# Reshaping a minibinder against an actinomycete DUF2267 protein

The starting design was a 79-residue helical minibinder with a long, acidic N-terminal tail. It had no well-defined placement on its target, a DUF2267 domain-containing protein from Actinomycetes. All structures and binding changes here came from computer prediction, with nothing measured at the bench.

Target sequence: MTPTGYPAFDSTLKKTNGILKQIERSYSWPKERRNQSYAALRVVLHTLRDRLTVEEAAQLSAQLPLLVRGIYFEGWDPSKVPIKMHRDDFLRRIRDDFPFELPDGIERLVGTTLEALRRHVTVGEWNDVRASLPKDLVAILP

Starting binder: GDEEDEEDDDLDLDLEIIPIIMEMIKALEKALNAGDRKKVDEIMKEKKKILVEKFGLDEESVDEFLEELKEILEGPRNQ

Backbone model:
Amino acid sequence: MTPTGYPAFDSTLKKTNGILKQIERSYSWPKERRNQSYAALRVVLHTLRDRLTVEEAAQLSAQLPLLVRGIYFEGWDPSKVPIKMHRDDFLRRIRDDFPFELPDGIERLVGTTLEALRRHVTVGEWNDVRASLPKDLVAILP
Amino acid sequence: GDEEDEEDDDLDLDLEIIPIIMEMIKALEKALNAGDRKKVDEIMKEKKKILVEKFGLDEESVDEFLEELKEILEGPRNQ
């Protein structure tokens, strides 16, 4: 495939597909269930974004691939963040917003999705995110 | 600064292209939710034209990018 001439465009398809494929492989979902891996990515991004302060959310976004960043910011209301969430609140919000059945529960999906995202974020920034969260919630971040 | 111009060019493209992509995602989701296929096609054509003509991006690669983006967004809408 010929590059587009914009490096972020050229890499964002590969990086976004990589994240989606990592989730799909963990669940043995065929490619036809891309809507399920997309939904997982979207709800996890939105819930994490909303737990962070405006500054923290902006700093994390700078490290996300272009398409992932677009998804991350969709629907963001900075006047209402941070939304207080401990572990159970965080997982419940994701479960409520994830429209597909999960026999194993939501925690595995959240962990898989966060692990895929972490690969695109510097150790320093990821540690800053972890330091901003309550202990029980940080335990589910890889 | 010649080498810093290359980094500034990347930053300038990010600043100009990212809002266009965010705007496109918002518009496509709205049109998909409404079932307005004509509007979806119009948005795809408009954004393709901007990315190819204004930013000089490769047309075939942009087509693939936009089509994949549409499929990703459409997936949550199809049951």

Each round made substitutions in the incumbent, meaning the best binder so far, and was judged against it.

## Helix 3 and its flanking loops

Round 1 paired D58G and P76W, in the loops on either side of helix 3, and computed binding stayed about level. Removing a charge and adding a large aromatic left the placement unresolved, so the starting design remained the incumbent.

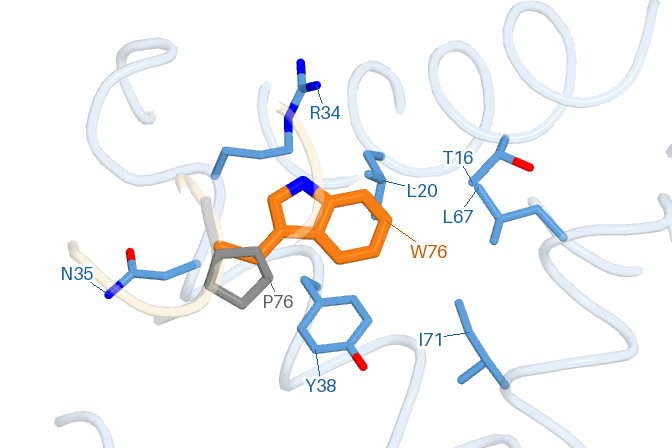
P76W near target R34, N35 and Y38, with the old binder overlaid on the new pose; the old side chain is gray, the new one orange and target residues blue. In every panel, a dashed line is a polar contact in that particular model; the description keeps to bonds found in a majority of the models.

Round 2 tried L57M in the loop before helix 3, with essentially no change in predicted binding. Methionine is a more flexible hydrophobe of similar size, and it brought no clearer docking. It was not kept.

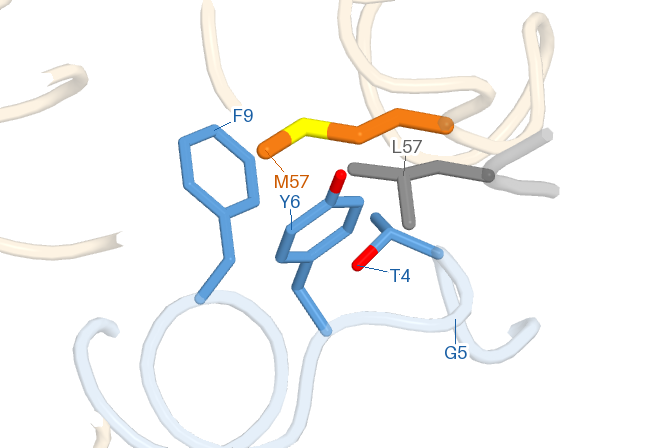
L57M with target T4, G5, Y6 and F9.

Round 3 combined L73E in helix 3 with P76Y just beyond it, and predicted binding was weaker. Trading a hydrophobe for a charge may have hurt, but the pose was still uncertain and the two effects could not be separated.

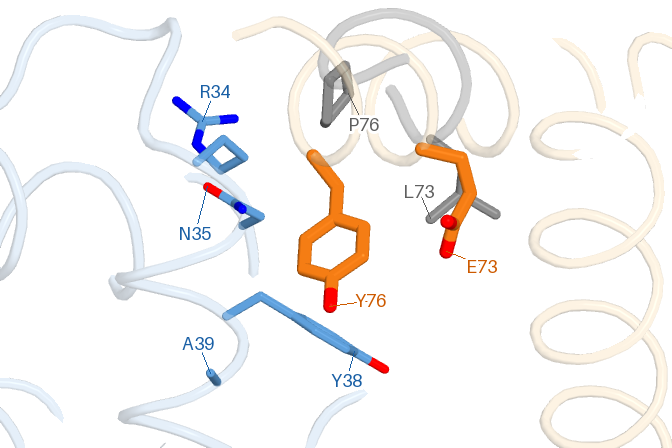
L73E and P76Y near target R34, N35, Y38 and A39, with the old binder overlaid.

In round 4, S61M and L69F went into helix 3, and computed binding went down. Both added hydrophobic bulk, yet there were no dependable contacts to explain the decline.

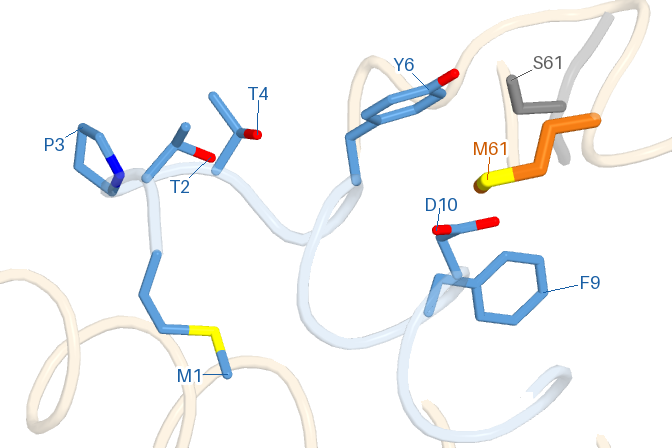
S61M with target residues including T4, Y6 and F9.

Round 5 tested L73N alone, which was expected to reduce affinity. The binder again failed to settle. Together with round 3, this suggested that position 73 preferred a nonpolar side chain, and the starting design still stood.

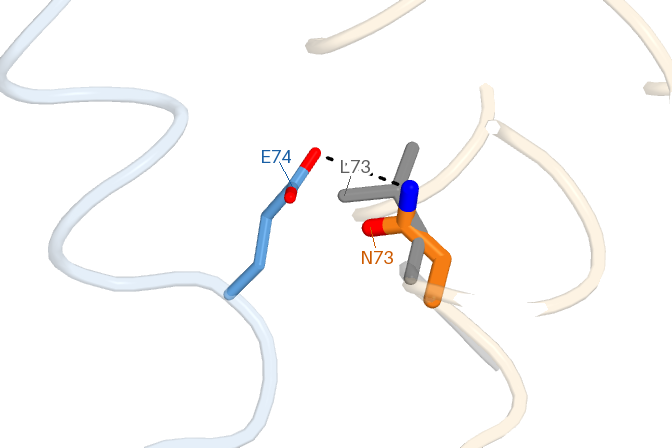
L73N and target E74, with the old binder overlaid.

Round 6 brought L13F in the N-terminal loop and L73I in helix 3, and predicted binding was stronger. A credible pose emerged, with binder F13 against target A8 and F9, and binder I73 against target Y38. Each offered a nonpolar surface to an aromatic ring, though neither could be credited alone. The pair entered the incumbent.

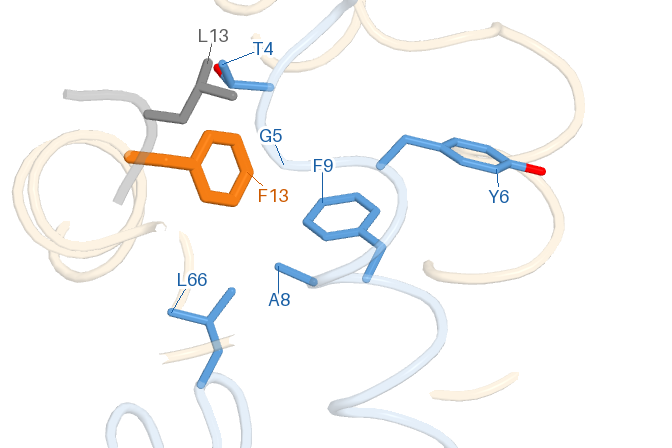
L13F with target residues including Y6, A8 and F9.

## Contacts around target F9, L20 and Y38

Round 7 made I17V in helix 1 and I72Q in helix 3, and computed binding fell sharply. Binder I17 had rested against target F9 and L66, and binder I72 against target L20 and Y38. Shortening one and making the other polar plausibly undermined both hydrophobic patches. The pose became unreliable, and the variant was dropped.

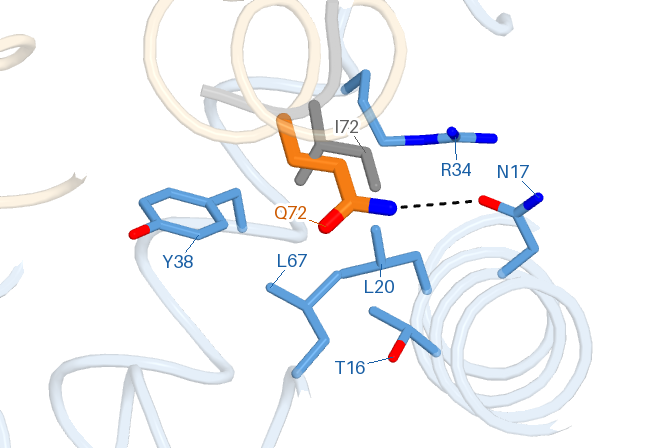
I72Q with target residues including L20, Y38 and L67.

Round 8 coupled the loop substitution G56L with I72V, and predicted binding was weaker. Binder G56 had only grazed target P3, but glycine allows backbone turns that leucine resists. Valine at 72 also had less reach toward target L20 and Y38. Either could explain why the placement became uncertain again.

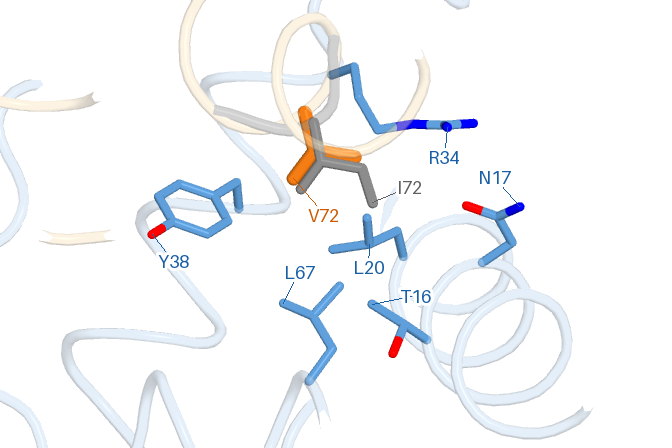
I72V with target residues including L20, Y38 and L67.

## Helix 1 and target L66 to E74

Round 9 introduced I18V and K26R in helix 1, a pair expected to enhance affinity. Binder I18 had leaned on target L66 and R69, which valine only brushed. Binder K26 had lain against target E74, whereas arginine met target G70 and F73, where its flat guanidinium group could suit the ring.

The pose shifted too. Binder M22 gained target L66 and R69, and binder I25 gained target L67. Meanwhile binder I17 left target F9 and L66, and binder D14 lost its salt bridge to target R69. The benefit may have come from this overall reseating, and both substitutions were carried forward.

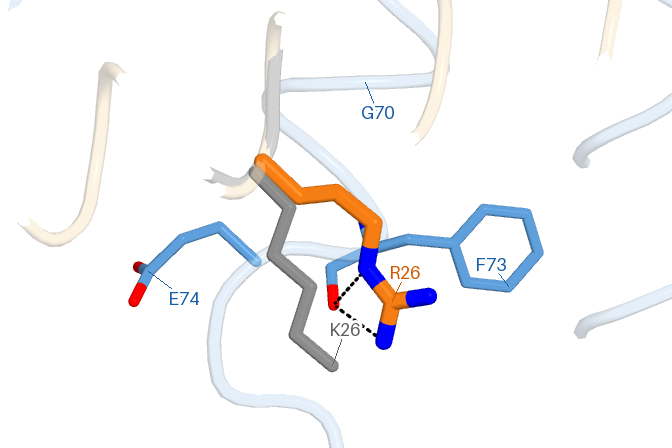
K26R with target G70, F73 and E74, with the old binder overlaid.

With I21R in round 10, computed binding dropped steeply. Binder I21 had nestled against target F9 and L66. A long, charged side chain was probably hard to bury there, and the complex lost its defined pose.

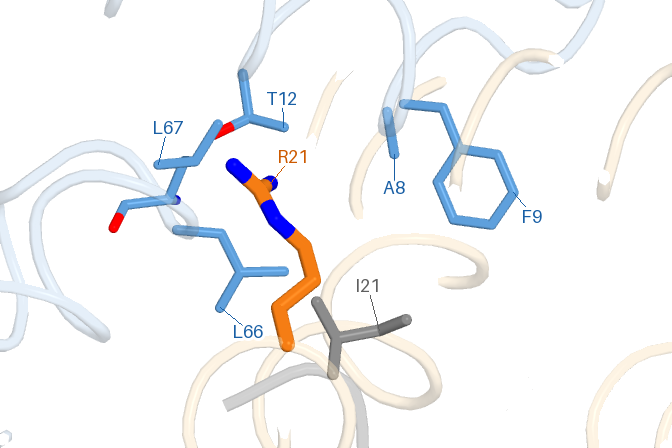
I21R near target F9, L66 and L67, with the variant overlaid on the earlier pose.

Round 11 joined D12I in the tail to M22E in helix 1, and predicted binding was weaker. Binder D12 had skimmed target P7, and isoleucine found no steady partner. Binder M22 had spanned target L66, R69 and F73, while glutamate touched target G70 and F73 and made no salt bridge to R69. In the shifted pose, binder I25 also lost target L67. Methionine's nonpolar reach seemed the better match, and it stayed.

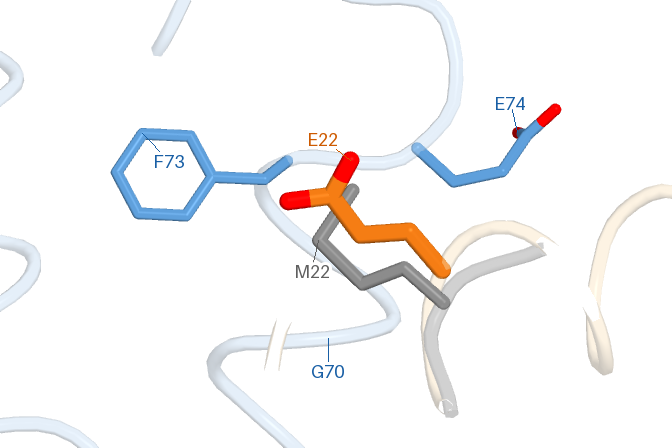
M22E with target G70, F73 and E74, with the old binder overlaid.

Round 12 applied M22V and I25F, which were expected to reduce affinity greatly. Valine at 22 reached only target G70, giving up methionine's partners. Binder I25 had fitted against target L67 and G70, while phenylalanine met target Y38, L67 and I71. The binder moved, and its E29 lost target I71 and E74. A shorter side chain at 22 and a bulkier one at 25 may have seated the helix poorly.

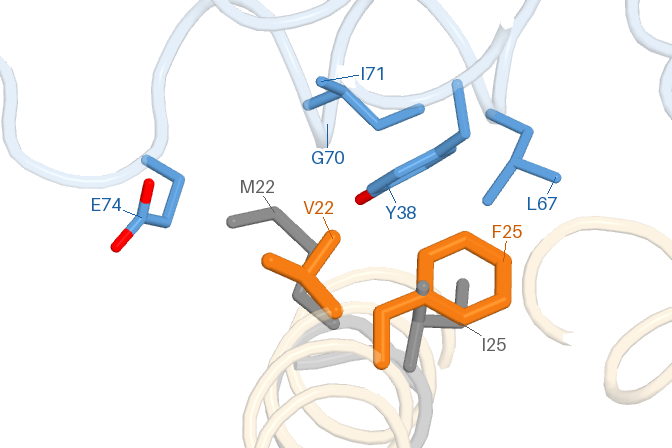
M22V and I25F near target Y38, L67, G70, I71 and E74, with the old binder overlaid.

In round 13, D5T and I25L made predicted binding much weaker. Tail position 5 had no lasting target contact either way, and leucine at 25 kept isoleucine's partners, target L67 and G70. However, the pose changed, with binder M22 losing target L66 and R69, and binder R26 losing target F73. Side-chain shape at 25 may have mattered, although D5T was not ruled out.

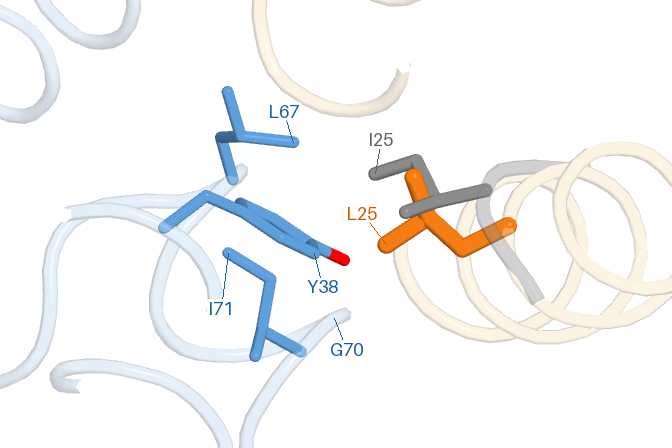
I25L with target Y38, L67, G70 and I71, with the old binder overlaid.

Round 14 put I25P in helix 1 and E68Q in helix 3, leaving computed binding roughly unchanged. Proline touched target L67 and I71 in place of L67 and G70. Glutamine retained glutamate's contact with target L13, added target M1 and hydrogen-bonded to the backbone of target T2. Binder R26 and E29 gained target E74 and R42 respectively, but lost other partners.

Proline usually strains a helix, so either its compact shape was tolerated or gains elsewhere offset the cost. The round 9 design remained the incumbent.

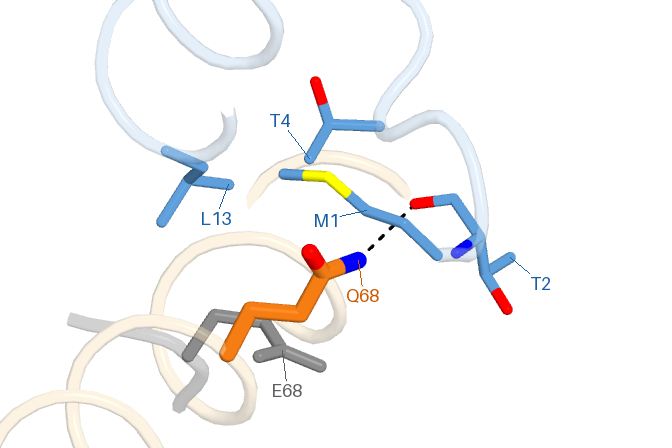
E68Q with target M1, T2, T4 and L13.

## The target's N-terminal region and N35

Round 15 made the loop substitution L57V, and computed binding rose sharply. Leucine had contacted target Y6 and F9, while valine touched only Y6. Binder I17 now reached target Y6, binder M24 reached target F9 and binder I25 reached target L66, although binder D58 and S61 lost their contacts with target Y6.

The smaller side chain probably made room for helix 1 to close in. That would also fit the neutral result for the longer methionine, though it was tried in a different background. L57V joined the incumbent.

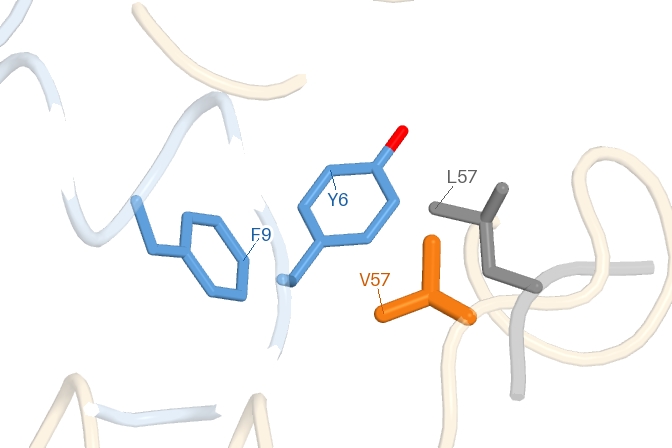
L57V with target Y6 and F9.

Round 16 reversed a charge in the binder's helix 3 with E74R, and predicted binding was far weaker. Both side chains only grazed target N35, so local contacts did not explain the loss. The pose shifted, separating binder I17 from target Y6, binder I21 from target F9 and binder M22 from target R69. Repulsion from nearby target arginines was one possible cause.

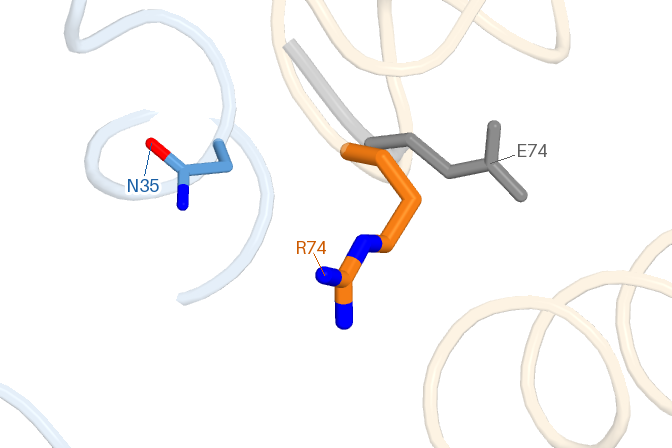
Binder E74R with target N35.

## What this target wants from a binder

The best design came from round 15 and carried L13F, I18V, K26R, L57V and L73I. It had a confidently modelled interface and far stronger predicted binding than the start.

Final binder: GDEEDEEDDDLDFDLEIVPIIMEMIRALEKALNAGDRKKVDEIMKEKKKILVEKFGVDEESVDEFLEELKEIIEGPRNQ

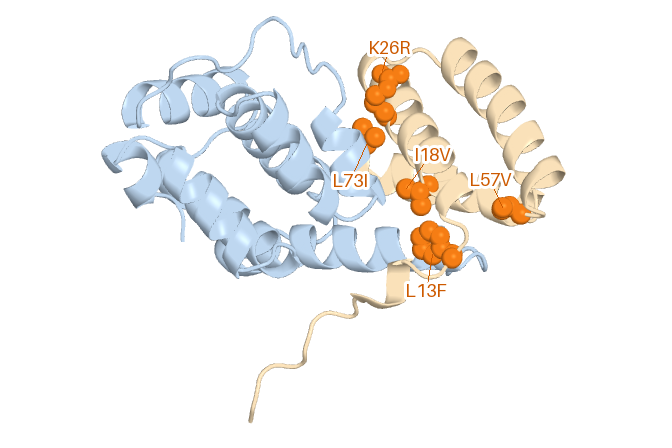
The final complex, with the target pale blue, the binder pale orange and side chains that differ from the start as orange spheres.

The predictions favored hydrophobic coverage by helices 1 and 3. Binder I21, M24, V62 and F65 gathered around target F9, with binder F13 on target A8 and binder I17 and V57 on target Y6. Binder I25 met target L66, L67 and G70, and binder M22 lay against target R69 and F73. Binder I72 and I73 covered target Y38, with I72 also reaching target L20.

Polar contacts completed the model. Binder D10, R26 and E29 formed salt bridges with target K15, E74 and R42 respectively. Binder E29 and N33 hydrogen-bonded to target Y38, and binder S61 to the backbone of target T4.

The clearest preferences, from single substitutions, were for a small hydrophobe at binder position 57, nonpolar side chains at 21 and 73, and glutamate over arginine at 74. Paired substitutions argued more tentatively against shortening or charging M22, putting leucine or phenylalanine at 25, and making I72 smaller or polar. Overall, the predictions favored hydrophobes sized to let both helices sit close to the target, with charges kept off the F9 patch.